# Substitutions in a nanobody directed at an N-acetyltransferase

A helical phenylalanine of the target, an N-acetyltransferase from Lactobacillaceae, lay where the CDR1 and CDR3 loops of the starting nanobody met. All structures and binding effects described here were computed, not measured.

Target: MIQLPKNIYFVIDARCGDYQRVAELLNQFGLNDGDENVQRATFNASHGVAFLYDGDRLIGCGRVLSDGISQAAIYNIAIDVGYHGQHLGQALMQHFIERYRACNIILYTHPETIGWYEKIGFHKMNTGLAIFAPSSAAWMQSEGFFE

Starting nanobody: DVQLVESGGGLVQAGGSLRVSCAASGRTSSIYTMGWFRQAPGKEREFVAAIILSSGITYYADSVKGRFTISRDSAKNTVYLQMNSLKPEDTAVYYCAAYLSGGYGLPLAIGDLAYWGQGTQVTVSS

The two are predicted to dock like this:
Amino acid sequence: MIQLPKNIYFVIDARCGDYQRVAELLNQFGLNDGDENVQRATFNASHGVAFLYDGDRLIGCGRVLSDGISQAAIYNIAIDVGYHGQHLGQALMQHFIERYRACNIILYTHPETIGWYEKIGFHKMNTGLAIFAPSSAAWMQSEGFFE
Amino acid sequence: DVQLVESGGGLVQAGGSLRVSCAASGRTSSIYTMGWFRQAPGKEREFVAAIILSSGITYYADSVKGRFTISRDSAKNTVYLQMNSLKPEDTAVYYCAAYLSGGYGLPLAIGDLAYWGQGTQVTVSS
């Protein structure tokens, strides 16, 4: 298990999220173009959330859609670019993997990042099927998410 | 793949200025954010500055705020770091990083998933 640096800690209560910062973090990497209100709504609708704080500053986030019983899907993992190189993304993923270890845990990601997730225990799934929203489908097809 | 080539490093006296650049080539259409990190001898690599290519929004480490400016030339797939009021403690190898877009609602592994350049040496003499 990755040990967090000094002064960095987890918060797992969606009511304690700084959603202006969540929107900013996700925008750093093109992970979601929604504003603070969109992020508050999606994170509060998620079965599980996790935030990383450095003191009072939110510097990492992630959420899981799940029934809490058998299935879990991970979304919106982001670490503030100023905090890269400290294994915080791995710590956040390990938190969700342990928390949801009784579930099938799924995700989809950019093809060039698949290897990172394989190193932390994911298997490339041969039978995945999806219908993607029209607003993103062309970009996703051009990037190789689907045929 | 993406290739990143840094240039413009060198020797400069304290208080001076230097501009480093990073040119991206290859599969550049997926690059969302570019930035600079630095590593001094015997120290860990540390964040310096980043810019979102589409919006121009910038981020800086506290140690360089007000002295360094990151900028972009989207027509040339190039980012620049203008370093003013240089101090001996700014001496380091400066590395360019490029981050791919994760797309709407997708998990993206942060940390070690950036493409990195070979680095350019900046030396600030007292």

Numbering is sequential along each chain and follows no antibody scheme. Substituted residues belong to the binder, and the residues they contact belong to the target. Each variant was built on and compared with the working design, the best up to that point.

## 1. Tyr99Ile/Gly102Arg/Leu106Ser

In CDR3, Tyr99 packed against target Phe29, Val81 and His84, Gly102 formed a backbone hydrogen bond with Phe29, and Leu106 touched Tyr108 and Phe145. The variant underperformed in silico. Arg102 reached Trp139, but Ile99 kept only Phe29 and Ser106 made little contact, probably a net loss.

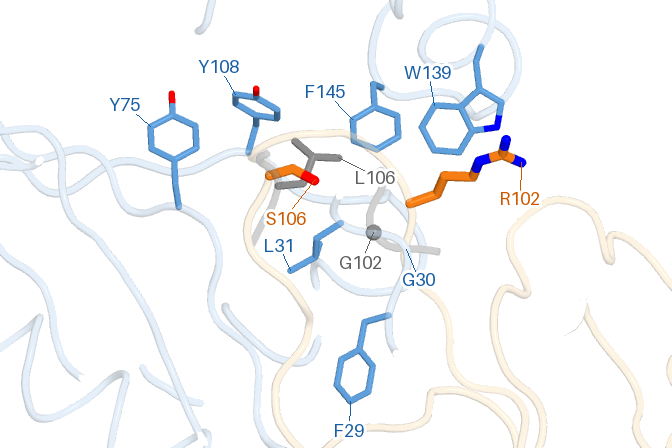
Leu106Ser and Gly102Arg near target Phe29, Tyr108 and Trp139, with old side chains gray, new ones orange and target residues blue. Each close-up shows one of several predicted models, with close polar atoms joined by dashes; some don't hold up in repeat predictions, and the text doesn't count them.

## 2. Thr33Leu/Leu100Phe

Thr33 in CDR1 hydrogen-bonded to the target's Gln28 backbone, and Leu100 in CDR3 lay against His110 and Glu112. Predicted affinity increased, and this became the working design. Phe100 kept the same partners, while Leu33 packed against Phe29 and Val81, a hydrophobic patch that plausibly suited it better than threonine.

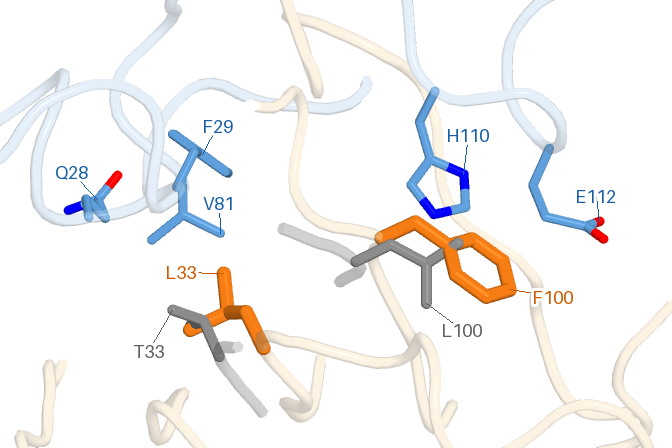
Leu100Phe and Thr33Leu with target Phe29, Val81, His110 and Glu112.

## 3. Leu33Val/Leu106Trp

Leu33 covered target Phe29 and Val81, and Leu106 touched Tyr108 and Phe145. The variant was computed to be strongly unfavorable. No reliable binding mode emerged, so crowding by the tryptophan remained conjecture.

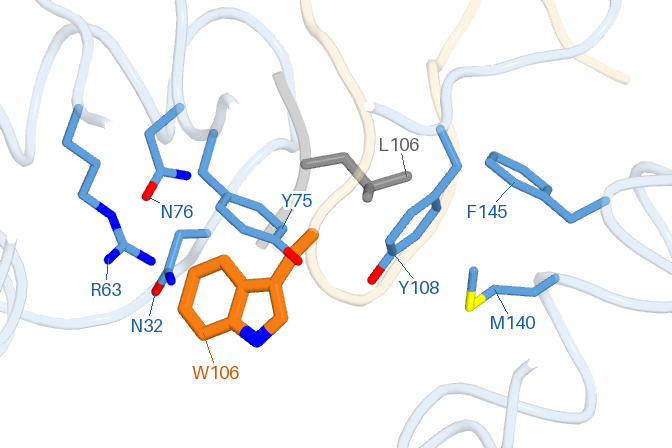
Leu106Trp, overlaid on the earlier design's pose, near target Tyr75, Tyr108 and Phe145.

## 4. Ser101Arg/Leu106Ala

Ser101 in CDR3 hydrogen-bonded to the target's Gly30 backbone, while Leu106 rested on Tyr108 and Phe145. The pair was predicted to improve binding and was retained. Arg101 packed against Gly30 and Trp139, Ala106 kept Tyr108, and the backbone of binder Pro107 gained a hydrogen bond to target Thr109. The smaller alanine may have let the loop settle closer.

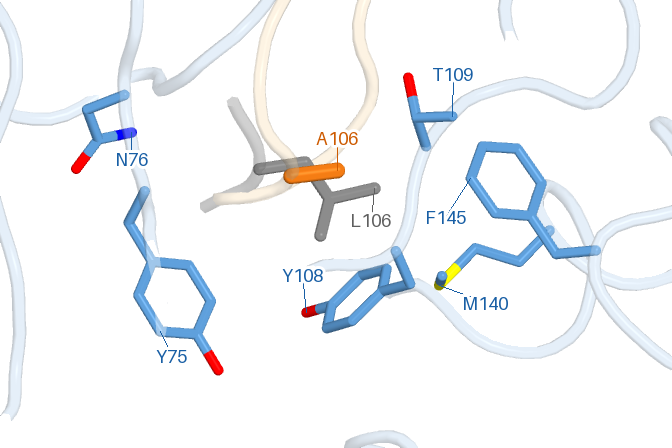
Leu106Ala with target Tyr75, Tyr108, Thr109 and Phe145.

## 5. Ile57Arg/Pro107Gly/Leu108Thr

Ile57 in CDR2 grazed target Asn27. Pro107 packed against Ile74, Ile77, Leu107 and Tyr117, and Leu108 against Phe29 and Leu31. The modelled interface improved, and all three substitutions were kept.

Arg57 remained peripheral, Gly107 hydrogen-bonded to Thr109 and Tyr117, and Thr108 moved to His110 and Thr113. Binder Ala106 gained backbone bonds with target Asn76 and Ile77, suggesting that a more flexible loop could pair with the target's main chain.

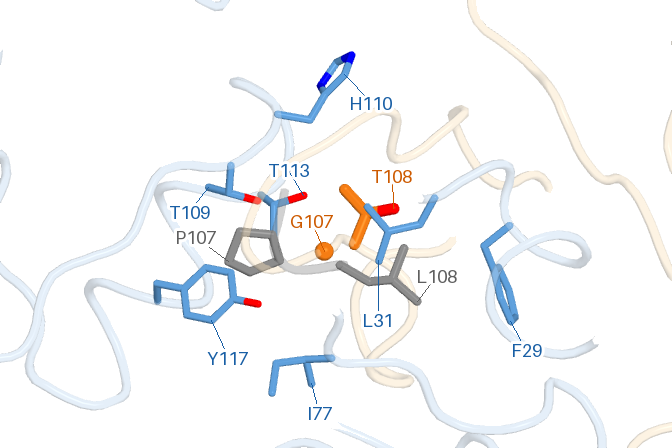
Pro107Gly and Leu108Thr with target Leu31, Thr109, Thr113 and Tyr117.

## 6. Ala106Leu/Ile110Leu

Ala106 formed backbone bonds with target Asn76, Ile77 and Tyr108, and Ile110 in CDR3 packed against Ile77, Gly89, Trp116 and Tyr117. Predicted affinity decreased. Leu106 touched Tyr75 and Tyr108 without those bonds, and Leu110 kept only Trp116. Extra bulk at 106 may have displaced the loop.

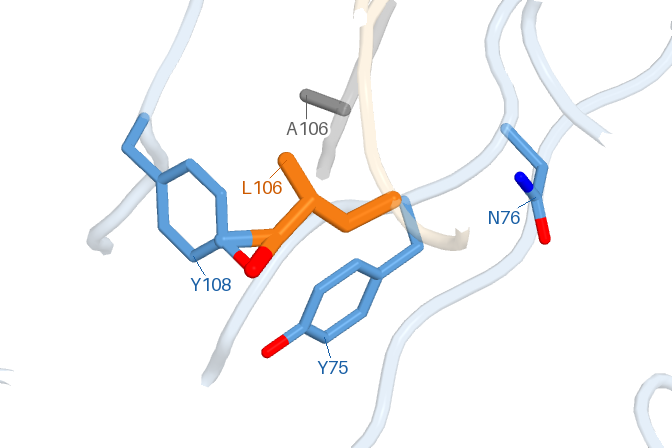
Ala106Leu near target Tyr75, Asn76 and Tyr108, with the old binder overlaid on the new pose.

## 7. Arg27Leu/Tyr59Ser

Arg27 in CDR1 formed a salt bridge with target Glu112, and Tyr59 in CDR2 packed against Gln28. This variant underperformed badly in silico. Both replacements made only marginal contact, so lost charge pairing and lost packing could each have contributed.

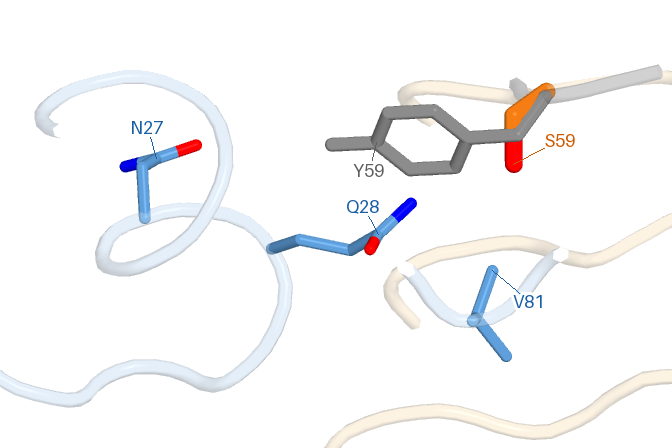
Tyr59Ser with target Asn27, Gln28 and Val81.

## 8. Tyr104Gly/Ile110Leu/Gly111Ala/Tyr115Arg

Within CDR3, Tyr104 touched target Ser136, Trp139 and Met140, Ile110 lay between Ile77 and Trp116, Gly111 skimmed His84, and Tyr115 hydrogen-bonded to Glu112. The combination was computed to be favorable and became the working design.

Gly104 formed a backbone bond with Leu31, Leu110 reached Ile79, Ala111 packed against and hydrogen-bonded to His84, and Arg115 formed a salt bridge with Glu112. These gains apparently outweighed the lost tyrosine packing. Ile110Leu had also appeared in variant 6, so it could not be credited alone.

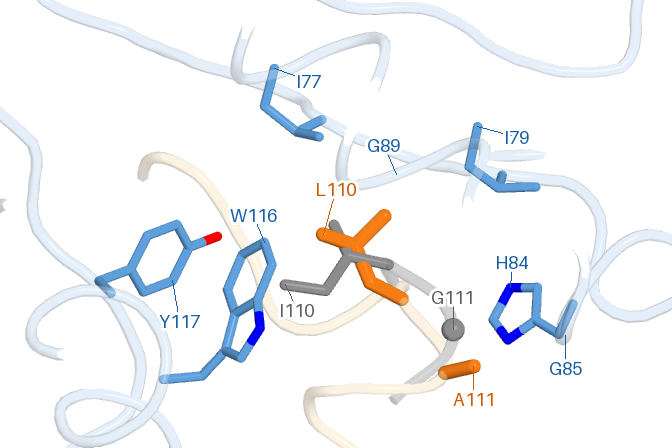
Ile110Leu and Gly111Ala with target Ile77, Ile79, His84 and Trp116.

## 9. Tyr32Ser/Leu110Ile/Leu113Arg

Tyr32 in CDR1 spanned target Asn27 to Gly30, Leu110 contacted Ile77, Ile79, Gly89 and Trp116, and Leu113 touched Thr113, Trp116 and Tyr117. The modelled interface deteriorated sharply. Ser32 retained only Phe29, and Ile110 hardly engaged. Arg113 kept Trp116 but approached Lys119, probably adding repulsion to the packing losses.

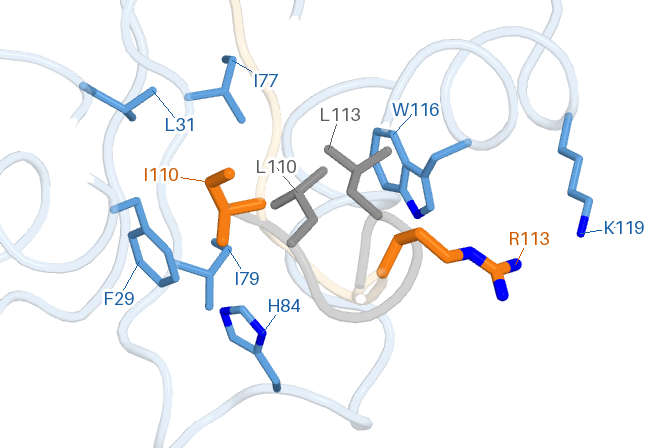
Leu110Ile and Leu113Arg with target Ile77, Ile79, Trp116 and Lys119.

## 10. Tyr59Lys/Gly103Asp/Leu110Met

Tyr59 rested on target Gln28, Gly103 bonded to the Gly30 backbone, and Leu110 lay among Ile77, Ile79 and Trp116. The substitutions were predicted to impair binding. Lys59 formed a salt bridge with Asp80, Asp103 touched Trp139, and Met110 reached Met93. These additions seemingly did not offset the lost Gly30 bond and reduced CDR1 contact.

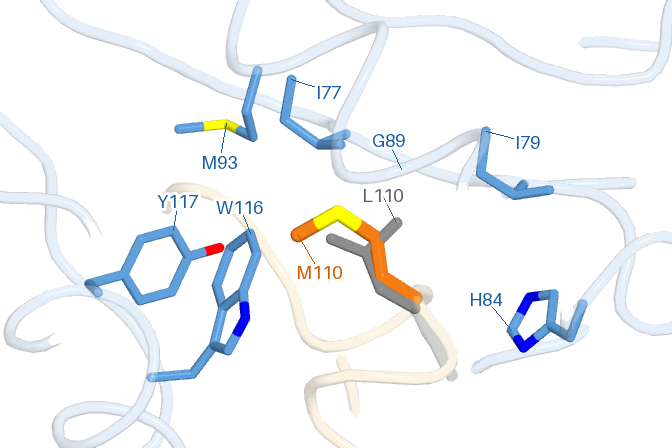
Leu110Met with target Ile77, Met93, Trp116 and Tyr117.

## 11. Gly104Phe/Gly107His

Both glycines made backbone hydrogen bonds, Gly104 with target Leu31 and Gly107 with Thr109 and Tyr117. Predicted affinity decreased steeply. Phe104 touched Asn32, His107 only brushed its neighbors, and those bonds disappeared. The loop, as now seated, probably lacked room for one or both rings.

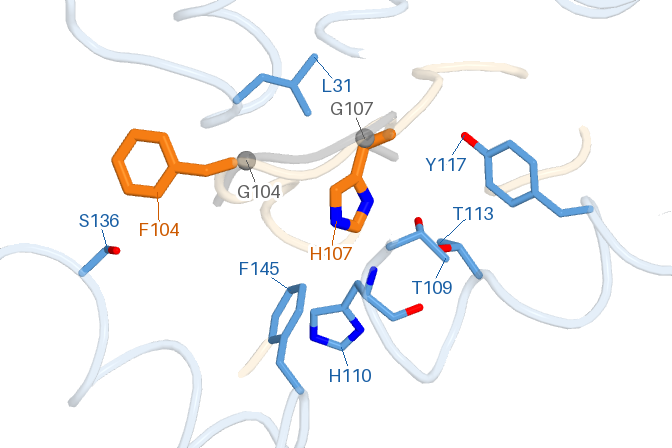
Gly107His and Gly104Phe with target Leu31, Thr109 and Tyr117.

## 12. Gly105Met/Gly107His/Leu110Val

The Gly105 backbone bonded to target Asn76 and Tyr108, and that of Gly107 to Thr109 and Tyr117. Leu110 packed against Ile77, Ile79, Gly89 and Trp116. The variant underperformed in silico. Met105 and His107 made only glancing contacts, and Val110 lost both isoleucines, consistent with a more loosely seated loop.

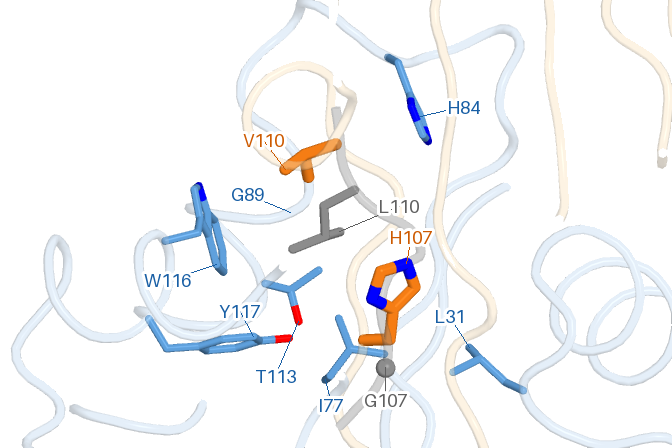
Gly107His and Leu110Val with target Leu31, Ile77, Trp116 and Tyr117.

## 13. Leu33Thr/Arg101Asn/Ala106Leu/Arg115Tyr

Leu33 packed against target Phe29 and Val81, and Arg101 against Gly30 and Trp139. Ala106 bonded to the Ile77 and Tyr108 backbones, and Arg115 paired with Glu112. The set was computed to be highly unfavorable.

Thr33 and Asn101 hydrogen-bonded to the Gln28 and Gly30 backbones, respectively. Leu106 gained packing but lost its backbone bonds, and Tyr115 touched Glu112 without a salt bridge. These losses, with that of the Leu33 packing, probably dominated.

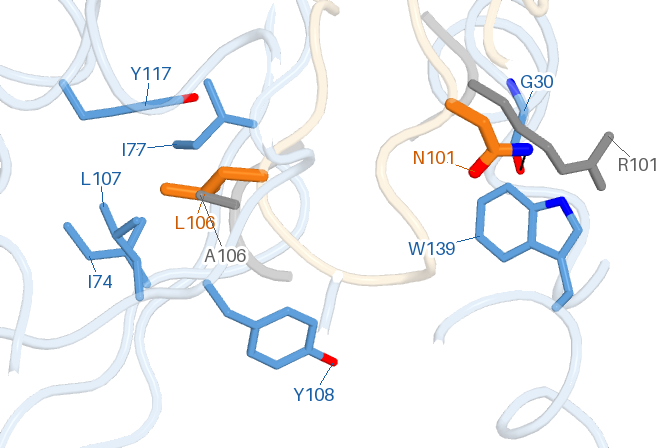
Ala106Leu and Arg101Asn with target Gly30, Ile77, Tyr108 and Trp139.

## 14. Ile52Ser/Gly102Asn

Ile52 in CDR2 touched target Gln28, and Gly102 bonded to the Phe29 backbone. The modelled interface deteriorated markedly. Ser52 had no stable partner, and Asn102 turned to Leu31 and Thr109. Binder Gly103 also lost its bond to target Gly30, suggesting disrupted main-chain pairing.

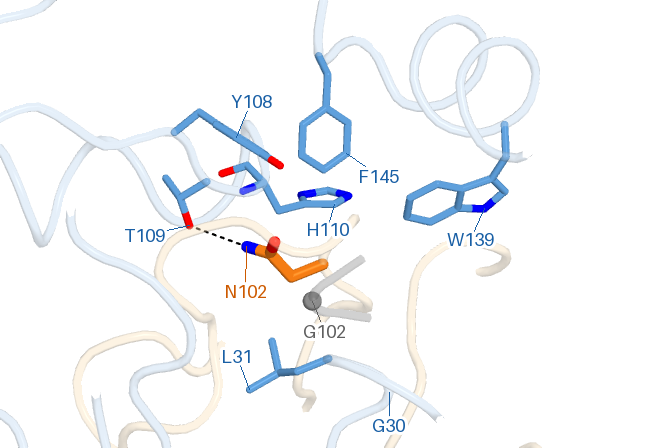
Gly102Asn with target Gly30, Leu31 and Thr109.

## 15. Leu33Met/Gly102Pro

Leu33 lay against target Phe29 and Val81, while Gly102 hydrogen-bonded to Phe29. The pair was predicted to impair binding severely. Met33 kept both partners, but Pro102 touched Leu31 and lost the bond. Proline, which is rigid and lacks an amide hydrogen, was the likelier cause.

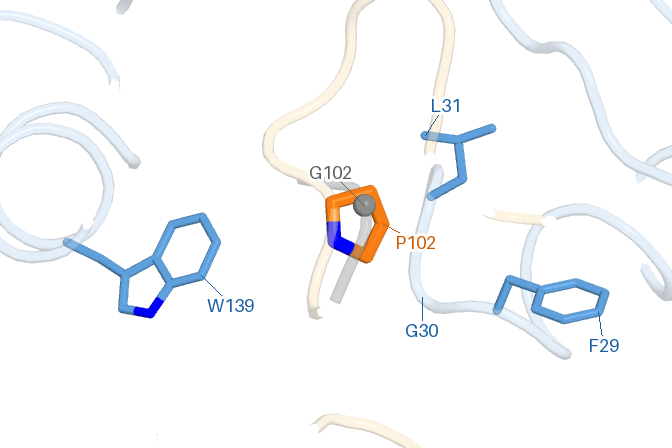
Gly102Pro with target Phe29, Gly30, Leu31 and Trp139.

## 16. Ala109Ile/Asp112Val

Ala109 in CDR3 packed against target Phe29 and Ala78 and made backbone hydrogen bonds to Ile79 and His84. Asp112 hydrogen-bonded to Gln90 and touched Trp116. A large decrease in predicted affinity followed. Ile109 lost the alanine's contacts, perhaps because it was too bulky, and Val112 kept Trp116 but could not bond to Gln90.

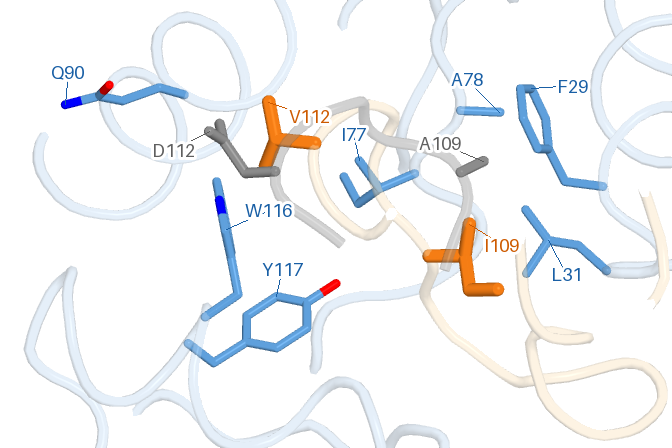
Ala109Ile and Asp112Val with target Phe29, Ala78, Gln90 and Trp116.

## 17. Tyr32Ser/Tyr59Ser/Gly103Met

Both tyrosines packed against target Gln28, with Tyr32 also reaching Phe29, and Gly103 bonded to Gly30. In silico, the variant underperformed by a wide margin. Met103 preserved its bond and added Ser136, Trp139 and Met140. However, both serines lost Gln28, and binder Leu33 left target Phe29 and Val81, pointing to the tyrosine replacements as the probable cause.

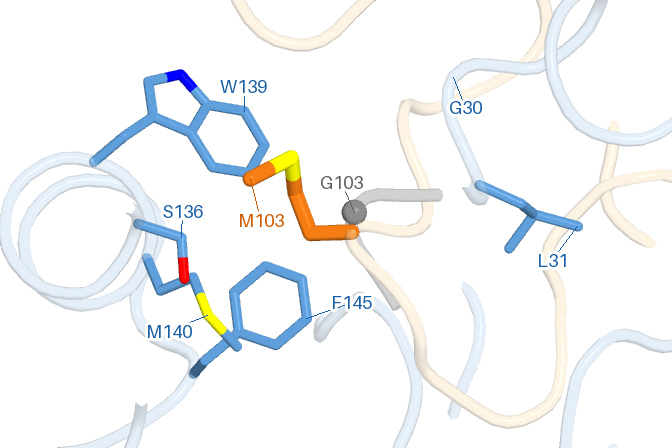
Gly103Met with target Gly30, Ser136, Trp139 and Met140.

## 18. Tyr99Ile/Gly107Arg

Tyr99 packed against target Phe29, Val81 and His84, also hydrogen-bonding to the histidine, while Gly107 bonded to Thr109 and Tyr117. The modelled interface deteriorated greatly. Ile99 again kept only Phe29. Arg107 lay against Tyr75 and Tyr108 without the glycine's bonds, suggesting a displaced loop.

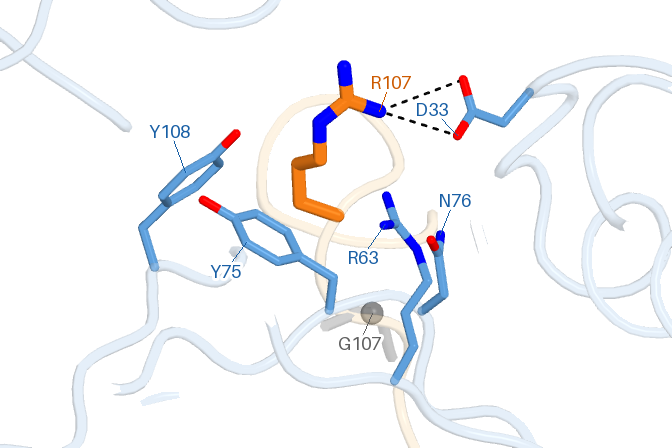
Gly107Arg near target Tyr75, Asn76 and Tyr108, with the old binder overlaid on the new pose.

## What the predictions favor

Variant 8 was the best design overall, combining the substitutions of variants 2, 4, 5 and 8. It far outperformed the starting nanobody in silico, and its interface was modelled with confidence.

Final nanobody: DVQLVESGGGLVQAGGSLRVSCAASGRTSSIYLMGWFRQAPGKEREFVAAIILSSGRTYYADSVKGRFTISRDSAKNTVYLQMNSLKPEDTAVYYCAAYFRGGGGAGTALADLARWGQGTQVTVSS

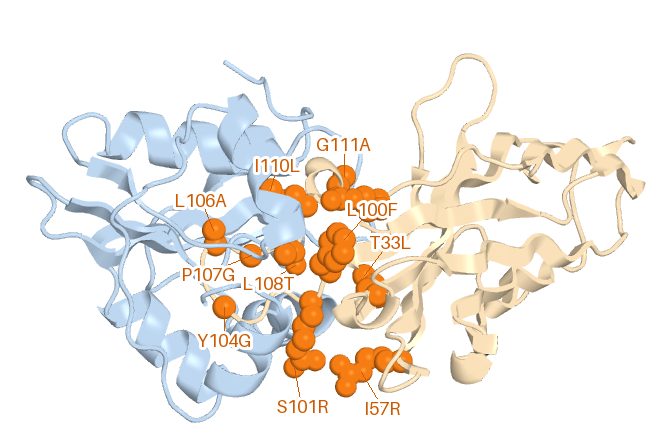
The final complex, with the target pale blue, the binder pale orange and side chains that differ from the start shown as orange spheres.

Because substitutions were always combined, preferences at single positions remained inferences. The predictions chiefly favored a CDR3 with small side chains: glycines at binder positions 102–105 and 107, and alanines at 106 and 109. Their backbones hydrogen-bonded to target Phe29–Leu31, Asn76, Ile77, Ile79, Tyr108 and Thr109.

Around this loop, the models favored aromatic or hydrophobic packing. Binder Tyr32, Leu33, Ile52, Tyr59 and Tyr99 together covered target Gln28, Phe29, Val81 and His84, while binder Leu110 and Leu113 met target Trp116. Binder Arg27 and Arg115 complemented target Glu112, with Arg27 also pairing with Glu143.

The predictions argued against adding bulk or proline to the small CDR3 residues, shortening the packing tyrosines, removing the arginines that faced glutamates, and placing positive charge near target Lys119.